A leucine on one helix of CusR, a DNA-binding transcriptional activator from Pseudomonadota, lies beneath three side chains of the starting nanobody. All three belong to the nanobody's CDR3 loop, which covers this hydrophobic patch and reaches the loops beside it. Every structure here is modelled, and each effect on binding comes from computation rather than experiment.

Target sequence: MTRGATRITLTSKEFTLLEFFLRHQGEVLPRSLIASQVWDMNFDSDTNAIDVAVKRLRAKIDNDFEPKLIQTVRGVGYMLEVPDGR

Starting nanobody: QVQLQESGGGLVQAGDSLRLSCAASGRTISTYLVGWFRQAPGKEREFVAASASGTYYADSVKGRFTISRNNAKNTVYLQMNSLKPEDTAVYYCVAASPYLAPLAPFAAAFNYWGQGTQVTVSS

Computed backbone of the complex, before any changes:
């Protein structure tokens, strides 16, 4: 069930991350790709900043809603997937 | 695959009203998140309005614009009242999965875009 949009306030980083996911709906995005595209090319990929940012984004746009849009792909990264898109 | 075609744009004077229509084909859009974005010259695309289980408006148009739809005609409308020169833009009809409704203000959430219709409001 989809309800109308809740007013959602995102930090600059969270917004950039969400836009990247939305532009790549249905694509598995490796952590290294997310790091380079969202966290500046000079950002070290060894930090847990990506996982923290995804957790914060989920709390704002995903945890209170069904179906869940942001999926963890174990050992690889993350994917935003709309369920009826197959 | 949904195809969207806007109509009803034109040149009007400030204070006038205009109604945009968006004919959808390929699939019925009765359960879709539908909406309107606009893009003024030199600016990024801006959220205007969306309809899913409820209706949502950008603050700049709230009270002046009304989104509606006729599911029997598979058509979405934008009634624009009290038009201002700053409303001048190309207006795009958009559609997406209803599951993306919480993200309606984000242009990237929408997979289906019409070709756009020009609205010009002179003072």
């Amino acid at each position: 069930m989809t309800r109308g949009a809740t007013r959602i306030t995102l930090t600059s980083k969270e917004f950039t991350l969400l836009e990247f996911f939305l532009r790549h709906q249905g694509e598995v995005l490796p952590r290294s790709l997310i790091a380079s595209q969202v966290w500046d090319m000079n950002f070290d990929s060894d930090t847990n900043a990506i996982d923290v940012a995804v957790k914060r984004l989920r709390a704002k746009i995903d945890n209170d809603f069904e179906p869940k849009l942001i999926q963890t792909v174990r050992g690889v990264g993350y994917m935003l997937e709309v369920p009826d898109g197959r | 695959q949904v195809q969207l075609q806007e109509s009803g744009g034109g040149l009007v004077q400030a204070g006038d009203s205009l109604r945009l229509s968006c004919a959808a084909s390929g699939r019925t859009i009765s359960t879709y998140l539908v909406g309107w974005f606009r893009q003024a010259p030199g600016k990024e695309r801006e959220f205007v309005a969306a309809s899913a289980s409820g209706t949502y408006y950008a603050d700049s148009v709230k009270g002046r614009f009304t989104i509606s739809r006729n599911n029997a005609k598979n058509t979405v409308y934008l009634q624009m009242n009290s038009l201002k020169p700053e409303d001048t833009a190309v207006y795009y009809c958009v559609a997406a999965s209803p599951y993306l409704a919480p993200l309606a203000p984000f242009a990237a959430a929408f997979n289906y875009w019409g070709q756009g219709t020009q609205v010009t409001v002179s003072s």

Residues are numbered sequentially along each chain, without an antibody numbering scheme. At the start, binder Leu103, Ala108 and Ala109 share that leucine, target Leu22. Binder Phe106 lies against target Leu10, Phe15 and Leu18, and binder Asp59 forms a salt bridge with target Arg7. Every swap is made in the binder and judged against the parent, meaning the best design so far.

Round 1. Does the variant carrying p.Pro105Gly and p.Asn111Arg lose affinity for the target?

Prediction: No, it gains affinity. In CDR3, Pro105 only grazes target Ala5, and glycine grazes Ala5 and Thr6. Asn111 brushes target Gln25, while arginine finds no lasting partner. Glycine may let the loop settle more comfortably, but the contacts explain little and neither swap is tested alone. Both enter the parent.

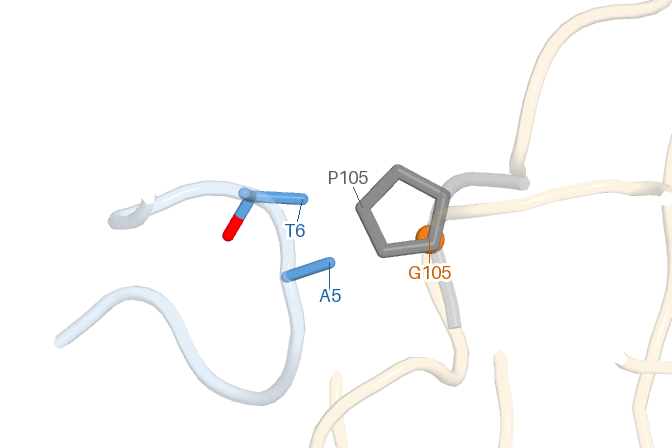
The p.Pro105Gly site by target Ala5 and Thr6, with the old side chain gray, the new one orange and target residues blue in all close-ups. The close-ups each come from a single predicted structure, whose polar contacts are dashed; the text counts only contacts that most of the models share.

Round 2. Tighter or looser binding after p.Leu100Phe?

Prediction: Looser. Leu100 in CDR3 rests on target Val82. Phenylalanine keeps that contact and adds target Gln25, Leu69 and Leu80, yet the design fares worse. A rigid ring may fit here less comfortably than a branched aliphatic chain, despite reaching further. Leucine stays.

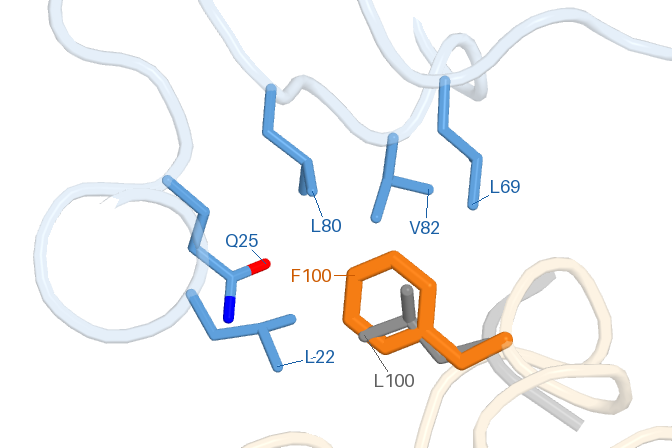
The p.Leu100Phe site with target Gln25, Leu69, Leu80 and Val82.

Round 3. How does p.Arg27Tyr affect the thermodynamic favourability of binding?

Prediction: It is essentially unaffected. Arg27 in CDR1 just skims target Arg86, and tyrosine makes no consistent contact. Such a peripheral position seems to have little to gain or lose. The parent stands.

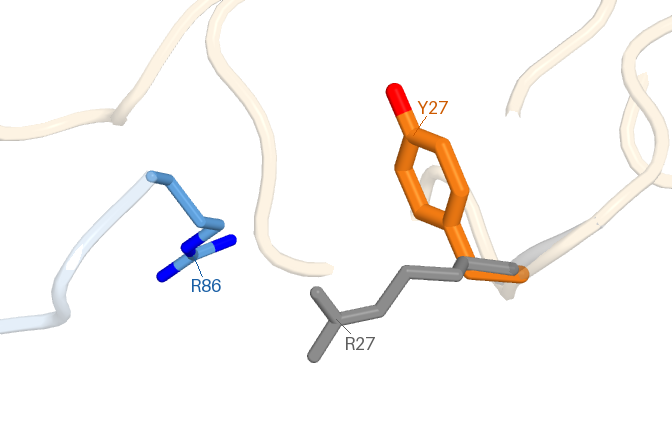
The p.Arg27Tyr site with target Arg86.

Round 4. Which tag fits p.Arg27Tyr combined with p.Leu100Tyr: better, worse or tie?

Prediction: Worse, by a wide margin. The parent has Leu100 on target Val82 and Arg27 faintly touching target Arg86, but the variant cannot be placed reliably. Since Tyr27 alone is neutral, suspicion falls on Tyr100. Neither swap is kept.

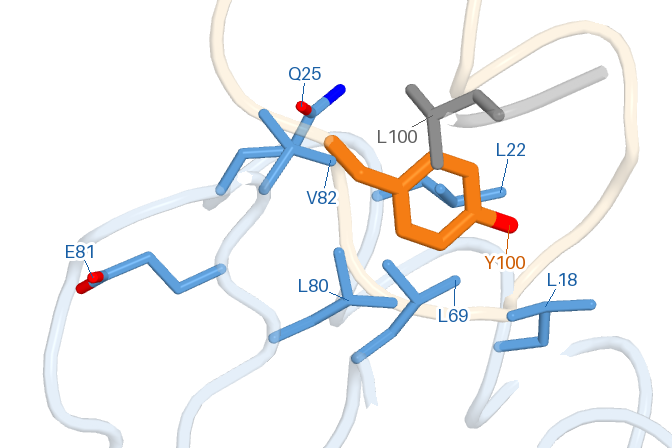
The p.Leu100Tyr swap laid onto the parent's pose, with target Leu22, Leu69, Leu80 and Val82.

Round 5. Does p.Ala108Val raise, lower or preserve binding?

Prediction: It roughly preserves it. Ala108 in CDR3 sits on target Leu22. Valine holds that contact and reaches target Glu19, but neighbouring binder Ala109 loses its hold on Leu22. The gain and loss may cancel, and alanine remains.

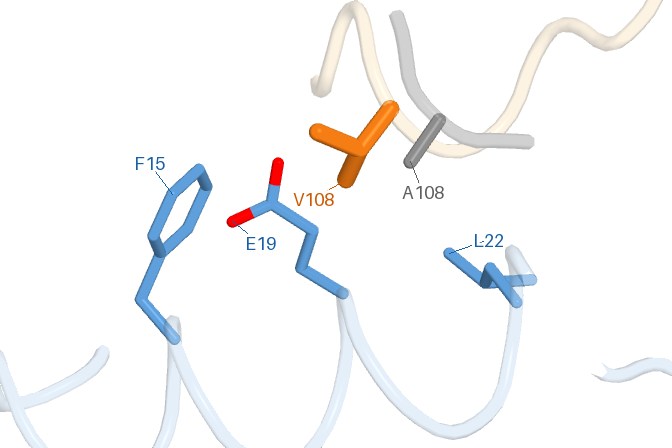
The p.Ala108Val site with target Phe15, Glu19 and Leu22.

Round 6. Does the p.Pro102Val variant lose affinity?

Prediction: Yes, a great deal. Pro102 in CDR3 lies against target Phe65 and shares a backbone-to-backbone hydrogen bond with target Ala5. With valine, no dependable binding arrangement emerges. A side chain that branches right beside the backbone may suit this stretch of loop poorly. The swap is dropped.

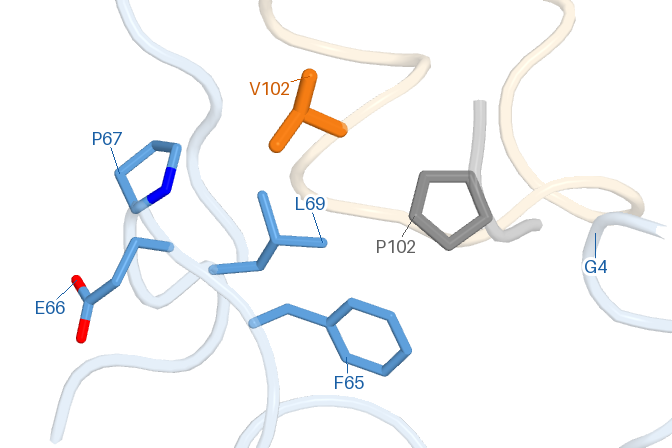
The p.Pro102Val swap laid onto the parent's pose, with target Phe65, Glu66, Pro67 and Leu69.

Round 7. Tighter or looser after p.Thr55Ile together with p.Ser97Arg?

Prediction: Much looser. Position 55 in CDR2 has no stable target contact with either side chain. Ser97 in CDR3 nestles against target Val82, whereas arginine only brushes target Gly85. Binder Leu100 also lets go of Val82, and binder Ala109 of target Leu22. Arginine's bulk is the likelier cause, though this pair cannot establish that. Both are discarded.

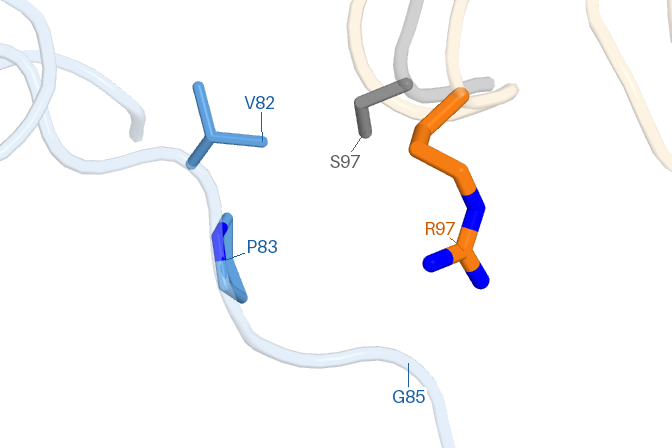
The p.Ser97Arg site with target Val82, Pro83 and Gly85.

Round 8. What does p.Leu100Tyr alone do to the favourability of binding?

Prediction: It goes down sharply. Leucine's contact with target Val82 gives way to a complex with no trustworthy geometry, so this swap suffices to account for round 4. Both aromatics tried here do worse than leucine, and tyrosine's hydroxyl may add the cost of burying a polar group. The parent keeps Leu100.

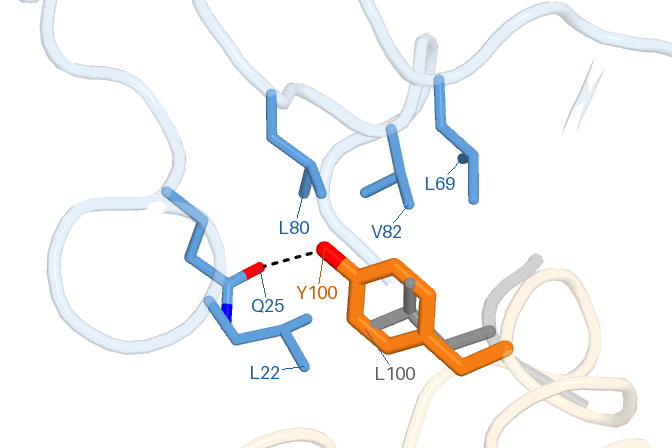
The p.Leu100Tyr site with target Leu22, Gln25, Leu69, Leu80 and Val82.

Round 9. Better, worse or tie for p.Ala109Ile?

Prediction: Worse. Both alanine and isoleucine at this CDR3 position touch target Leu22, but with isoleucine, binder Ala108 loses its contact there. Echoing round 5, enlarging one of these neighbours seems to lift the other off the helix. Ala109 is retained.

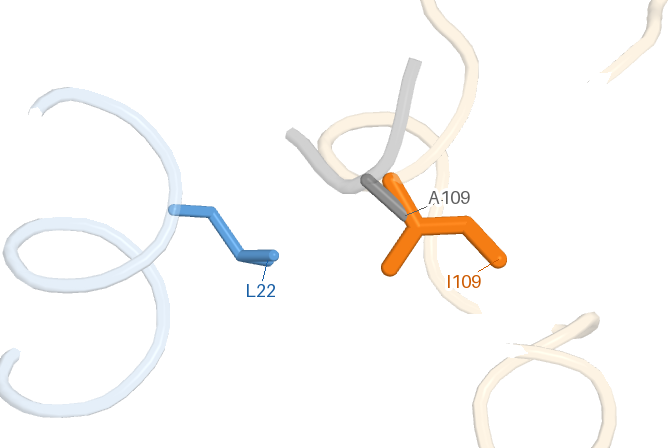
The p.Ala109Ile site with target Leu22.

Round 10. Is binding raised, lowered or preserved by p.Leu103Ile?

Prediction: Preserved, more or less. Isoleucine meets the same target residues as leucine: Leu18, Leu22 and Ile61. Binder Ala109 slips off Leu22 at no evident cost. This hydrophobic patch appears to accept either isomer, and the parent is unchanged.

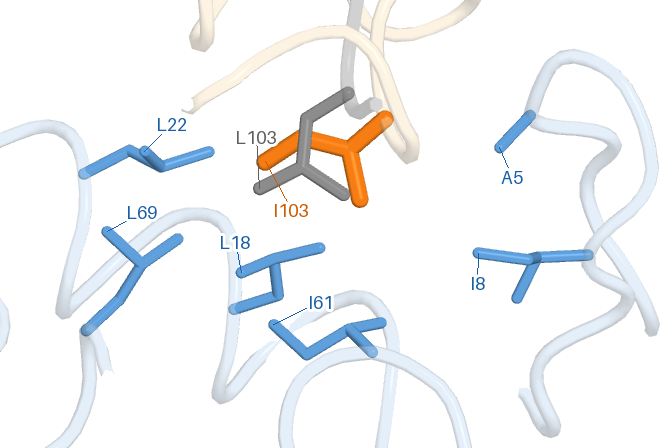
The p.Leu103Ile site with target Leu18, Leu22 and Ile61.

Round 11. Does the variant with p.Ala104Pro and p.Gly105Glu lose affinity?

Prediction: Yes, heavily. In the parent's CDR3, Ala104 lightly touches target Gly4 and Ala5, and Gly105 does the same with Ala5 and Thr6. The variant has no convincing docked position. Proline restricts the backbone, and glutamate replaces a flexible residue with a charged one, so either could upset the loop. Neither goes forward.

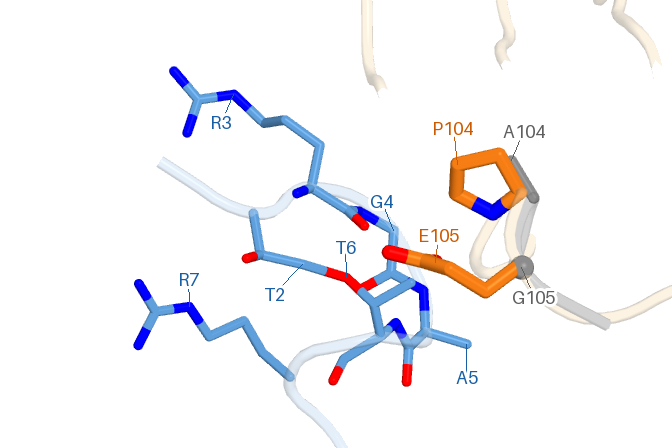
The p.Ala104Pro and p.Gly105Glu swaps laid onto the parent's pose, with target Gly4, Ala5, Thr6 and Arg7.

Round 12. Tighter or looser with p.Ala108Thr?

Prediction: Far looser. Alanine contacts target Leu22, while the threonine variant cannot be positioned with confidence. Valine is nearly the same shape and is tolerated, so size is an unlikely explanation. More plausibly, a hydroxyl is unwelcome against leucine. Alanine stays.

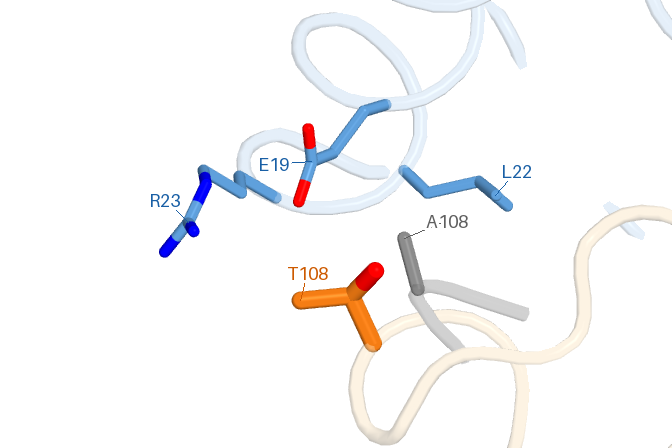
The p.Ala108Thr site with target Glu19, Leu22 and Arg23.

Round 13. How does the favourability of binding respond to p.Tyr99Arg?

Prediction: It goes up. Tyr99 in CDR3 lies on target Pro67, Val82 and Pro83. Arginine forms a salt bridge with target Asp62, hydrogen-bonds to the backbone of target Ile61 and Pro67, and lies along Phe65, Pro67 and Leu69. Its long stem and positive tip seem well matched to a hydrophobic stretch ending in an acid and backbone carbonyls.

The nanobody also shifts on the target: binder Tyr56 gains contact with target Ala5, and binder Ala108 gains a backbone hydrogen bond to target Gln25. This variant becomes the parent.

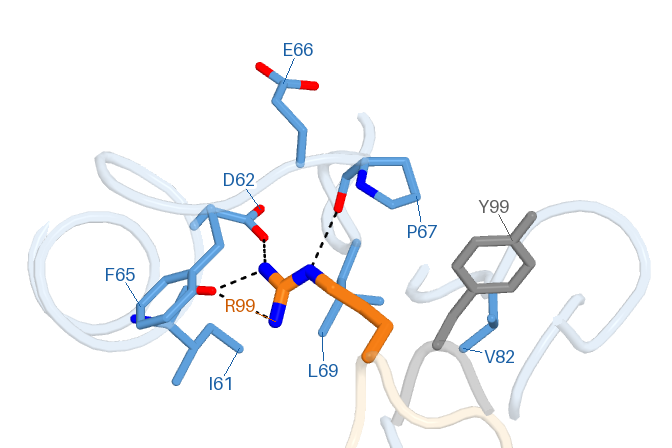
The p.Tyr99Arg site with target Ile61, Asp62, Phe65, Pro67 and Leu69.

Round 14. Which tag does p.Pro102Leu earn: better, worse or tie?

Prediction: Better. In the shifted parent, Pro102 merely skirts target Thr6 and Ile8. Leucine settles against target Arg7 and Phe65, and binder Phe106 picks up target Thr6. Leucine is longer than valine and branches further from the backbone, which may explain the contrast with round 6, although the parent differs too. Leu102 is carried forward.

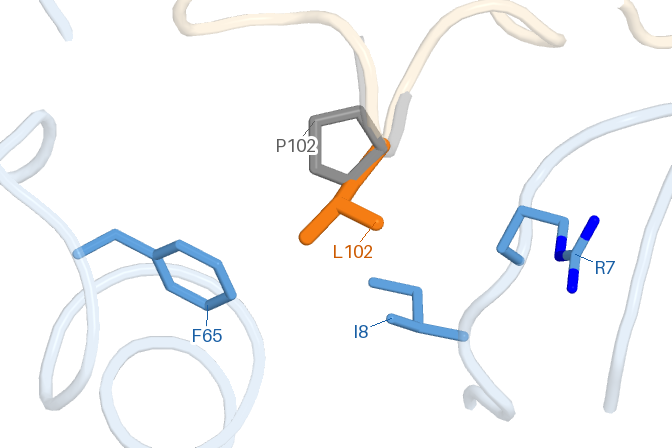
The p.Pro102Leu site with target Arg7, Ile8 and Phe65.

Round 15. Does p.Ser97Arg on its own raise, lower or preserve binding?

Prediction: It lowers it greatly. Ser97 now both touches target Val82 and hydrogen-bonds to the backbone of target Arg86. Arginine gives these up for glancing contacts from Val82 through Arg86. Binder Leu102 gains target Ile61, but binder Phe106 loses target Thr6 and Leu10. As in round 7, a long side chain here seems to unseat other parts of CDR3. Serine remains.

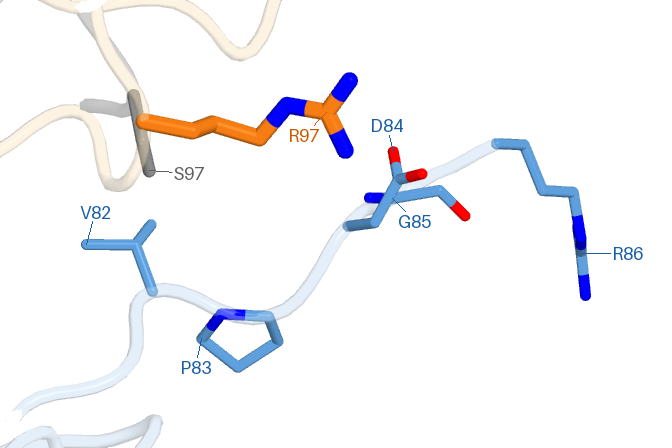
The p.Ser97Arg site with target Val82, Pro83, Asp84, Gly85 and Arg86.

Round 16. Is affinity lost with p.Ala108Lys plus p.Ala109Thr?

Prediction: Yes, severely. Both parental alanines rest on target Leu22, and Ala108 also touches target Arg23 and bonds through its backbone to target Gln25. No credible complex is found for the variant. Polar groups over Leu22, or lysine's charge near Arg23, could be responsible, but the swaps cannot be separated. Both are set aside.

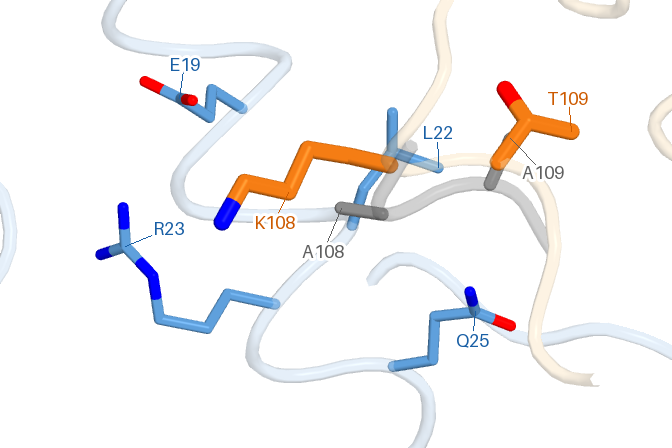
The p.Ala108Lys and p.Ala109Thr sites with target Glu19, Leu22, Arg23 and Gln25.

Round 17. Tighter or looser after p.Arg99Ile and p.Ala108Asp?

Prediction: Very much looser. The variant's placement is too uncertain to read contacts from. Isoleucine cannot reproduce Arg99's salt bridge to target Asp62 or its side-chain hydrogen bonds, and aspartate puts a charge where Ala108 meets target Leu22. Either might suffice, and the parent stands.

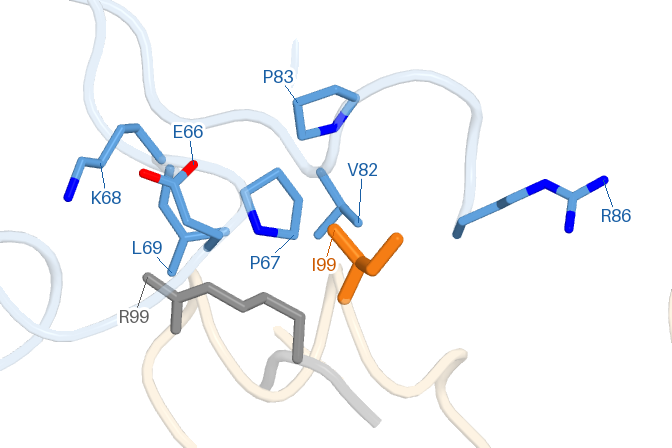
The p.Arg99Ile swap laid onto the parent's pose, with target Pro67, Leu69 and Val82.

The best design is the one from round 14, carrying p.Tyr99Arg, p.Pro102Leu, p.Pro105Gly and p.Asn111Arg. It is predicted to bind far better than the starting nanobody, though its modelled interface is only moderately certain.

Final nanobody: QVQLQESGGGLVQAGDSLRLSCAASGRTISTYLVGWFRQAPGKEREFVAASASGTYYADSVKGRFTISRNNAKNTVYLQMNSLKPEDTAVYYCVAASPRLALLAGFAAAFRYWGQGTQVTVSS

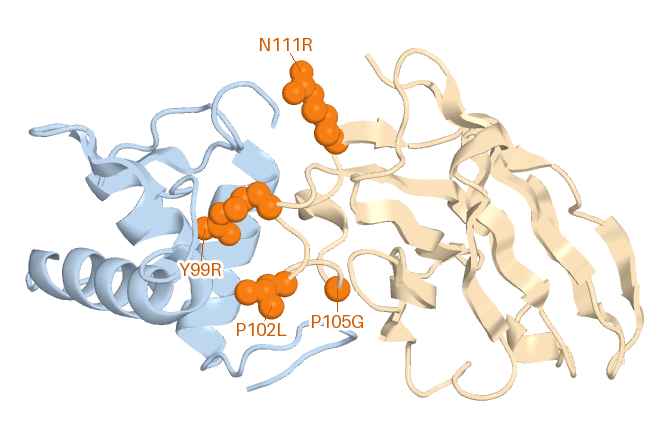
The final complex, with the target pale blue, the binder pale orange and the side chains that differ from the start as orange spheres.

What, then, does CusR want from a binder? The predictions favour an interface carried mainly by CDR3, with Arg99 reaching target Asp62 and the nearby backbone, and Leu102 against target Arg7 and Phe65. Over the target's helical patch, they favour leucine or isoleucine at binder position 103 and small nonpolar residues at 108 and 109. Binder Phe106, never varied, spreads across the same patch. Beside target Val82, they favour a compact Ser97 and an aliphatic Leu100. Gly105 and Arg111 are favoured only as a pair.

The predictions argue against arginine at binder position 97, aromatic rings at 100, isoleucine at 109 and threonine at 108, and probably against other polar side chains over target Leu22. Valine at 102 and the Pro104 and Glu105 combination are also disfavoured, at least in the earlier parent where they are tried.